Side-chain changes in a minibinder against Mu-like prophage protein gpG

This site on Mu-like prophage protein gpG posed a mixed chemical problem: exposed strand edges offered backbone hydrogen bonds, while the helices beside them presented hydrophobic side chains interspersed with polar and charged ones. A 63-residue minibinder had to fit both surfaces at once. All structures here were computed, so every effect on binding is a prediction rather than a measurement.

Target sequence: MANIKVTVDDKAVSQRLQLLLQVVEKPRPLMLQVAETLHAQSMAMFEQQGFPANSWPSLRPSTIRSRSRAGHWPGKILQVTGRLAASVTPASGDDFAQIGSNLVYAAIQHLGGNIKRQGQVRLRTDRQGNLMKRGNLATFARRSHKQAVARAVNYSIVIRPRPFLPVTDNQQLNKPAFEAVMGVLNDAFMKSR

Starting binder: MEEIEVNKDKLYKAYKYDFFTVELYIGPGGYIFFSLYLSKEGLPKKFKEEMEKEEKEEKEEKK

In silico complex, binder last:
Amino acid sequence: MANIKVTVDDKAVSQRLQLLLQVVEKPRPLMLQVAETLHAQSMAMFEQQGFPANSWPSLRPSTIRSRSRAGHWPGKILQVTGRLAASVTPASGDDFAQIGSNLVYAAIQHLGGNIKRQGQVRLRTDRQGNLMKRGNLATFARRSHKQAVARAVNYSIVIRPRPFLPVTDNQQLNKPAFEAVMGVLNDAFMKSR
Amino acid sequence: MEEIEVNKDKLYKAYKYDFFTVELYIGPGGYIFFSLYLSKEGLPKKFKEEMEKEEKEEKEEKK
Repeated sequence: MANIKVTVDDKAVSQRLQLLLQVVEKPRPLMLQVAETLHAQSMAMFEQQGFPANSWPSLRPSTIRSRSRAGHWPGKILQVTGRLAASVTPASGDDFAQIGSNLVYAAIQHLGGNIKRQGQVRLRTDRQGNLMKRGNLATFARRSHKQAVARAVNYSIVIRPRPFLPVTDNQQLNKPAFEAVMGVLNDAFMKSR
Repeated sequence: MEEIEVNKDKLYKAYKYDFFTVELYIGPGGYIFFSLYLSKEGLPKKFKEEMEKEEKEEKEEKK
């Protein structure tokens, strides 16, 4: 028995500890699984929004009619959603997993926001040049009104959010994504044991 | 093409879970990424705790 070392720890216990250390020290394969899980959750969000038919934004009826008459509705929404879905890409490294889109409009589609514009409007005046008001509100001048003044105005177009990443309004994992990620992590822990 | 205002101050919002943190990143080009970073501090402790529980449960079952 001269070539056999006796240790306090069993070989099976030492192998379990080494597997745990490998997961802790080099979790790259785990991060790849997490990234693929996040990607699947993002695709499920597109399906949940009814891509292609049920992903319509909440628009005013007049806007819908105008775009339909011009041949842009709902085909343009399907094109934007399809291009956005195709752009969603998983990535991973040694200690991170990531899901996102490089499209220039990706952030505003997910979060919503304001598009700020500047323009000019014509406001009605009296003969002395004072603004004609109804209560506290100035009156817009038609093209035919002779007593009017041009004013610069700032306004914004509100874009409603269409979330496509598996996060909540507070930028936390949504419940399905959290459960799926925890499933991947728990499975890796059980295998490492 | 009008300039879209992207809030760069939302570049970082982090939440710490047991095993990881998450961040939402918004870039100046209008892109968006959601990142999950593995917490090295939590993982070794959590794995050690689960191994200690398993050993105690095995001893209790033999009694």

The binder's fourth strand paired with target residues A97 to S101, an aromatic loop lay against target F178 and M182, and the binder's helix reached target L17 and F189. Each trial was made from, and compared with, the best design so far, called the incumbent.

Trial 1 made F19H, at a loop phenylalanine that rested on target M182. The change was predicted to be deleterious and was dropped. The variant could not be placed reliably, so its contacts were unknown, but a polar imidazole probably suited the methionine less well than a phenyl ring.

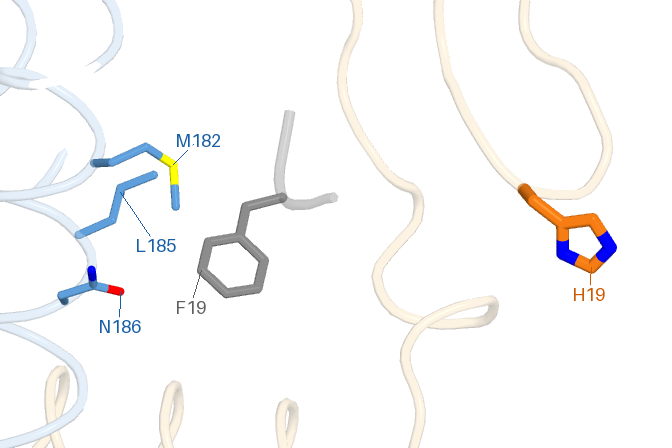
F19H laid onto the earlier pose near target M182, L185 and N186, with the old side chain gray, the new one orange and target residues blue. Throughout, dashed lines are the polar contacts of just the one model drawn; the text counts only contacts that most of the models share.

Trial 2 combined L24Q + E50L. L24, on the third strand, touched target Q171, while E50 in the helix had no steady partner. The pair was predicted to strengthen binding and became the incumbent. Q24 hydrogen-bonded to Q171, and the binder's first strand gained backbone bonds to target N114 and K116, although binder I32 and F34 lost some packing. L50 made no lasting contact. Matching amide with amide was a plausible explanation, but neither change was tested alone.

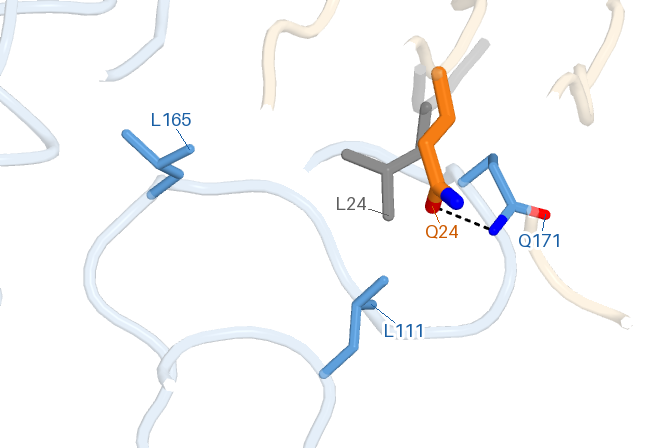
L24Q with target L111, L165 and Q171.

In trial 3, E2D + K10A altered two salt-bridging residues: E2, on the first strand, paired with target R117, and loop residue K10 with target D169. The result was predicted to be neutral, and the incumbent stayed. The shorter D2 kept its bridge, whereas A10 lost touch with target D169 and L111, suggesting that the lysine's contacts mattered little.

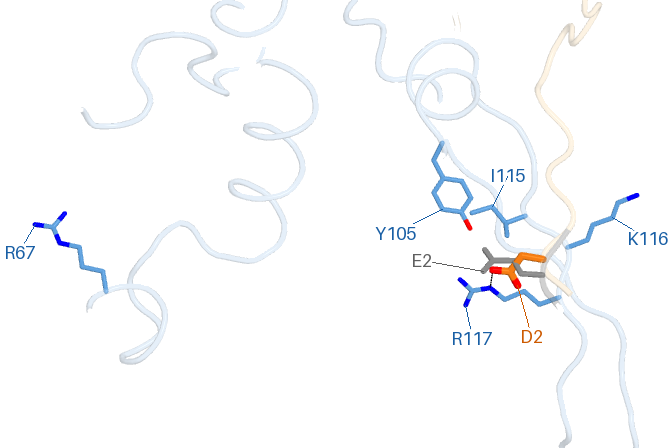
E2D with target I115, K116 and R117.

Trial 4 tried Y31T + F47V + M51W. Strand residue Y31 lay on target N102; in the helix, F47 met target L20 and F189, and M51 met target R16 and L17. By the model, the variant was about as likely to bind, and it was not kept. All three replacements retained those partners, and W51 also reached L20. These positions seemed tolerant of size, though opposing effects could have cancelled.

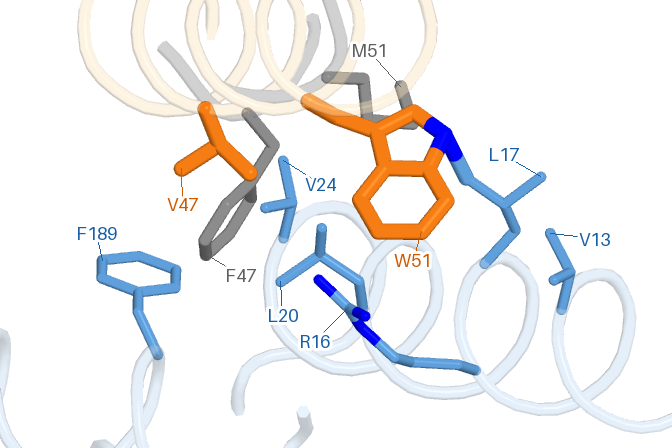
M51W and F47V near target R16, L17, L20 and F189, with the old binder laid onto the new pose.

Trial 5 introduced Y17K + F33I. Loop residue Y17 contacted target Q172 and F178 and hydrogen-bonded to the backbone of target L173, while F33 lay across the target strand from Q98 to N102. This variant was expected to be a weaker binder and was set aside. The pose shifted, with K17 keeping only Q172 and I33 only Q98. Losing the tyrosine's ring and hydroxyl was a possible cause, not separable here from the reduced packing at position 33.

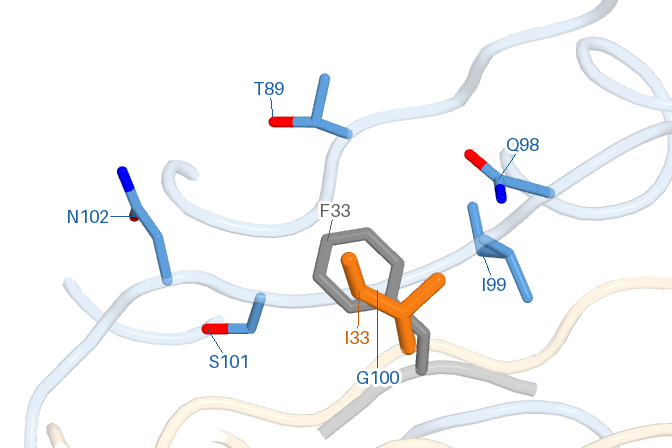
F33I with target Q98, G100, S101 and N102.

Trial 6, Y17E + Y37N, replaced the same tyrosine along with Y37, a fourth-strand residue that leaned on target F96. Binding was predicted to diminish, so the incumbent stood. E17 held no steady contact, N37 only grazed target D95 and F96, and the binder shifted. A carboxylate probably could not replace either the ring against target F178 or the hydroxyl's backbone bond.

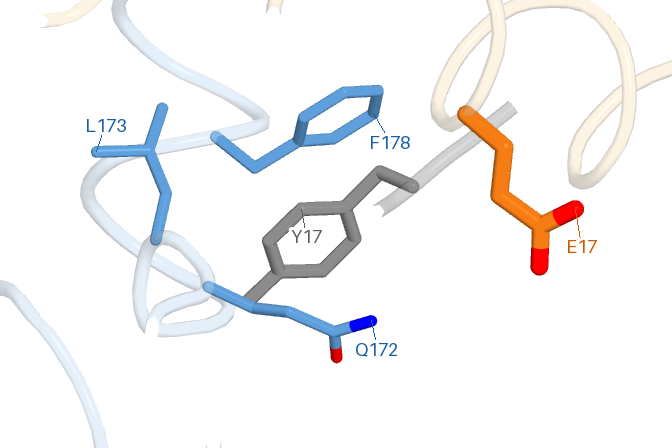
Y17E with target Q172, L173 and F178.

Trial 7 made Y17E + F34L, pairing that loop change with one in the fourth strand, where F34 nestled against target H110, L165 and V167. The combination was predicted to be strongly deleterious and was rejected. E17 again lacked a partner, and binder F20 lost target L173 and F178. L34 preserved the backbone bond to target I99 but now packed against I99, P166 and V167. Disturbing two aromatic anchors together may have explained the size of the loss.

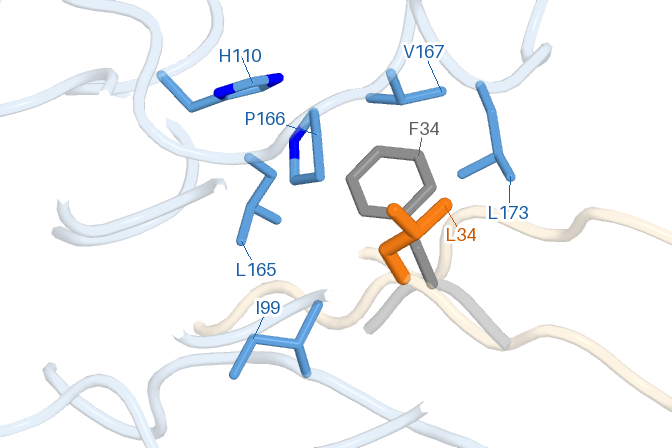
F34L with target I99, H110, L165, P166 and V167.

Trial 8 tested M51L, at the helix methionine touching target R16 and L17. The prediction was neutral, and methionine was retained. Leucine kept both partners and added target F189, consistent with a patch that accepted various hydrophobic shapes.

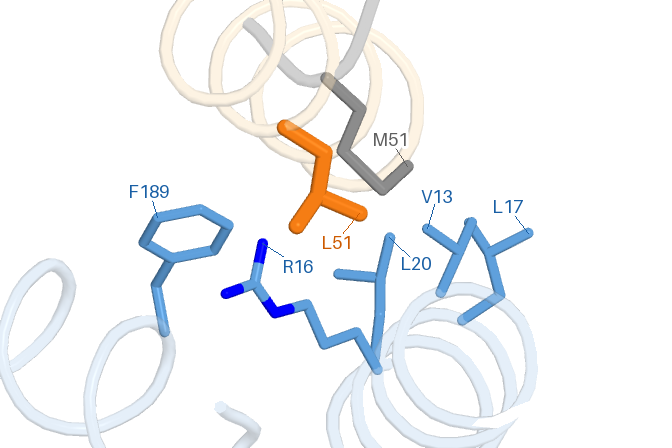
M51L with target R16, L17 and F189.

In trial 9, Y37F + K40S changed the tyrosine on target F96 and a helix lysine that brushed target V24. The model made this variant less likely to bind, and it was discarded. F37 still lay on F96, while S40 had no regular contact. These small differences did not explain the result.

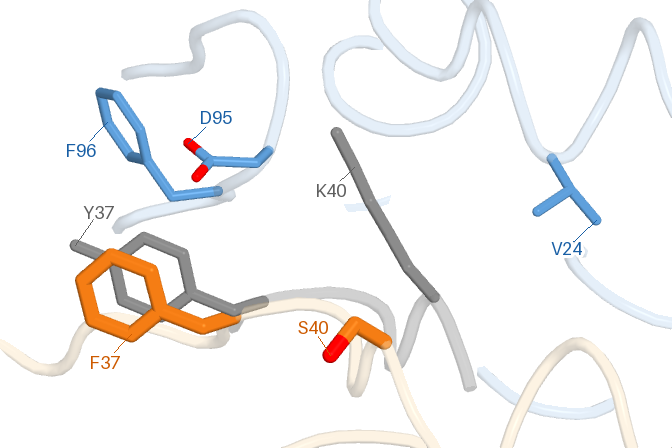
Y37F and K40S with target V24, D95 and F96.

Trial 10 brought G30L + Y37K to the fourth strand, where G30 made a backbone bond to target A107 and Y37 covered target F96. The pair was predicted to weaken binding and was not adopted. L30 kept its bond and added contacts with target Y105 and A106, but K37 scarcely reached F96, and binder S35 lost its hydrogen bond to target Q98. Either strain from replacing glycine or lost packing could have contributed.

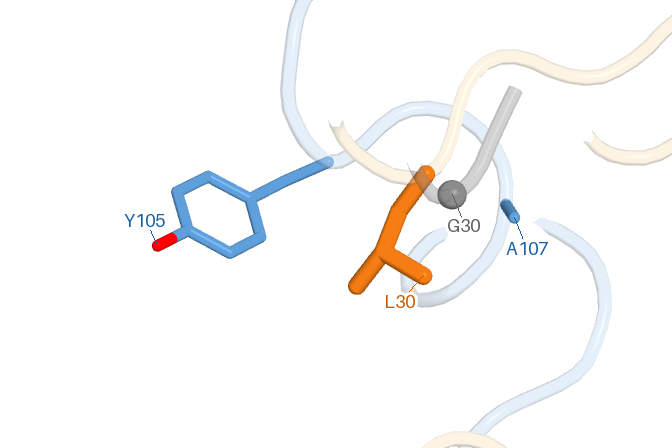
G30L with target Y105 and A107.

Trial 11, F47A, removed the helix ring that touched target L20 and F189. Predicted binding was essentially unchanged, and the incumbent remained. Alanine still met L20, and binder L43 picked up F189, perhaps compensating for the missing ring.

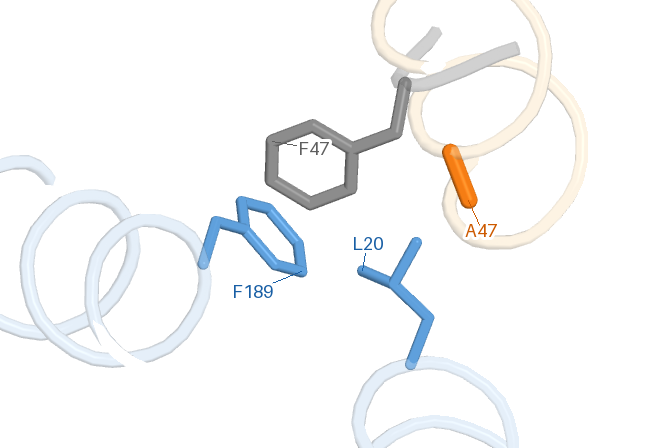
F47A with target L20 and F189.

Trial 12 made P44K, at a helix proline in contact with target L21. This single change was predicted to boost binding and was carried forward. K44 lay against target V24, and binder F19 gained target L185, while a few other contacts lapsed. The lysine formed no salt bridge, so the benefit may have come from a more regular helix, since proline lacks the backbone NH used in helical hydrogen bonding.

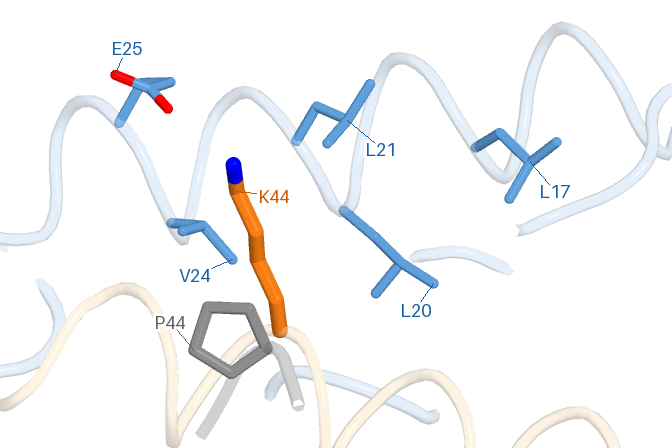
P44K with target L21, V24 and E25.

Trial 13 combined K10R + F33I + Y37D. In the incumbent, these residues touched target L111, Q98 and F96, respectively. The set was predicted to be beneficial and became the new incumbent. R10 had no steady partner, I33 stayed on Q98, and D37 only skimmed target D95 and F96. Elsewhere, binder F20, V22 and L38 gained packing on target M182, L173 and L185, respectively, although other contacts were lost. The gain may have reflected a resettled interface, and no single change could be credited.

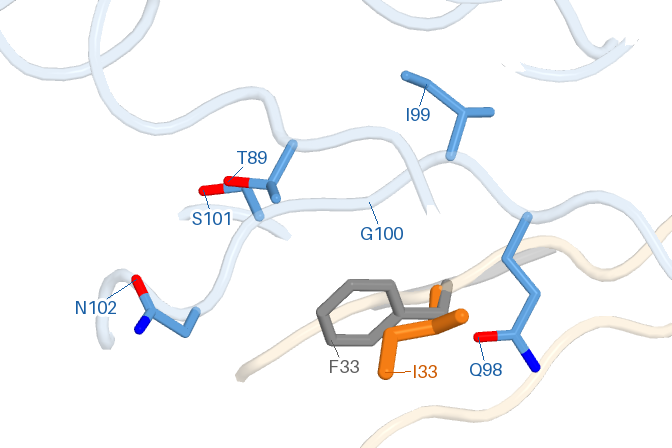
F33I with target T89, Q98, G100 and N102.

Trial 14 applied V6Y + R10V to two loop residues, V6 lying on target A107 and I108 and R10 lacking a partner. The variant was expected to be neither stronger nor weaker as a binder and was not kept. Y6 added target L111, which V10 hardly reached, and binder N7 gained hydrogen bonds to the target backbone. Why the extra contacts brought no advantage was unclear.

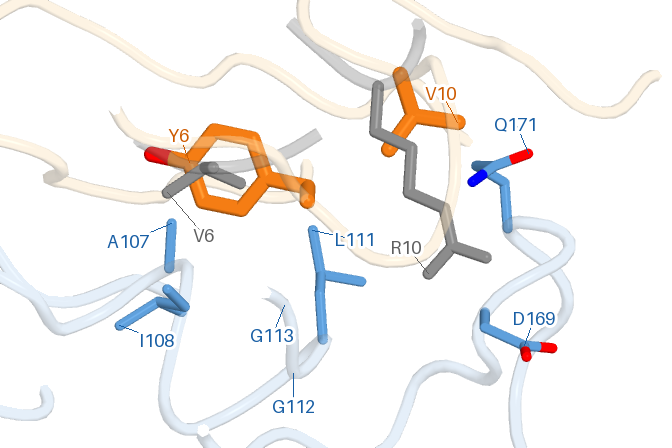
V6Y and R10V with target A107, I108 and L111.

Trial 15 was G29S, at a loop glycine in marginal contact with target V104. It was predicted to be neutral, so glycine stayed. Serine made the same glancing contact, probably too peripheral to matter.

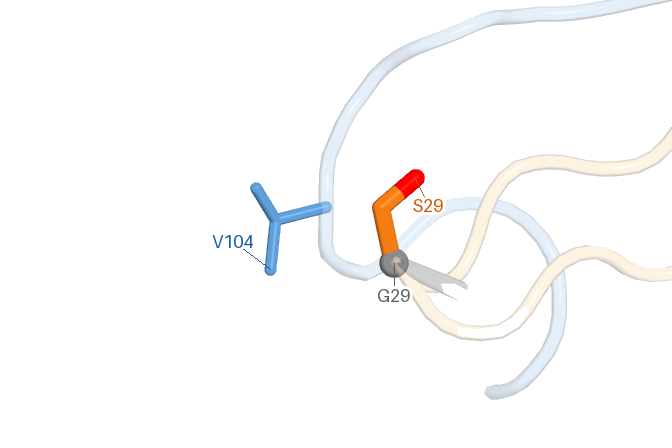
G29S with target V104.

Trial 16 made D37K + L38H. D37 sat loosely by target D95 and F96, while binder loop residue L38 touched target M31 and L185 and bonded to the D95 backbone. The model found binding no more or less likely, and the incumbent held. K37 rested on D95; H38 kept M31 and the backbone bond and exchanged L185 for target P27. The preserved backbone pairing may have made these side chains less important.

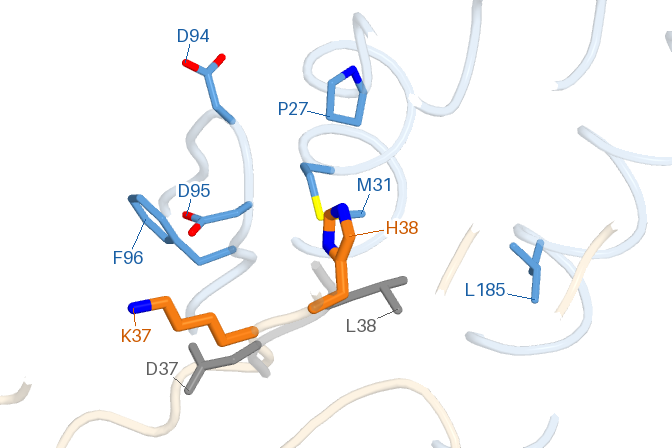
L38H and D37K with target P27, M31, D95 and L185.

Trial 17 tested E5Q on the first strand, where E5 made a backbone bond to target N114 and a salt bridge to target K116. The change was predicted to be neutral and was left out. Q5 retained the backbone bond and hydrogen-bonded to K116, apparently an adequate substitute for the charge pair.

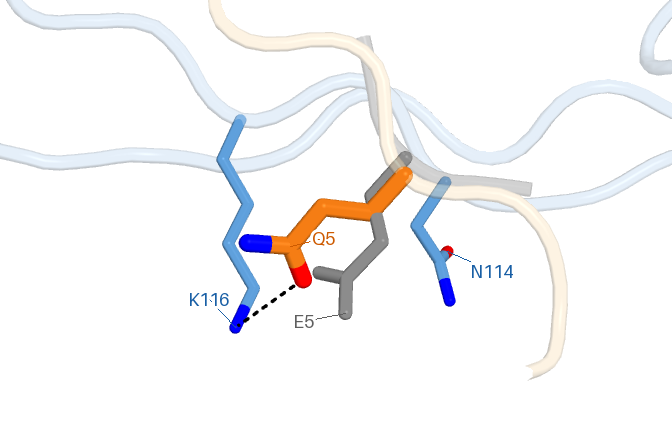
E5Q with target N114 and K116.

The best design overall came from trial 13 and carried K10R + L24Q + F33I + Y37D + P44K + E50L. Its interface was modeled with confidence, and it was expected to be a far stronger binder than the start.

Final binder: MEEIEVNKDRLYKAYKYDFFTVEQYIGPGGYIIFSLDLSKEGLKKKFKELMEKEEKEEKEEKK

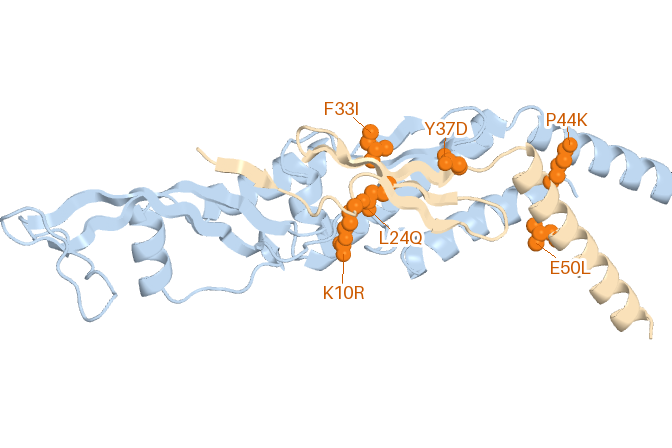
The final complex, with the target pale blue, the binder pale orange and side chains that differ from the start as orange spheres.

Taken together, the predictions favored a binder that paired its fourth strand with target A97 to S101 and its first strand with target N114 and K116. They favored keeping aromatic residues at binder Y17, against target L173 and F178; F19, against target M182; and F34, against target H110, L165 and V167. Of these, only F19 was changed alone. The preferred design also had glutamine at binder position 24, facing target Q171, and lysine rather than proline at helix position 44.

Binder positions 47 and 51 accepted hydrophobic side chains of varied size, and the salt bridges from positions 5 and 10 appeared dispensable. Positions 33 and 37 did not require rings, though their results varied with the accompanying changes. The predictions argued against histidine at 19 and against every variant with a charge at 17, most strongly when F34 was also reduced to leucine.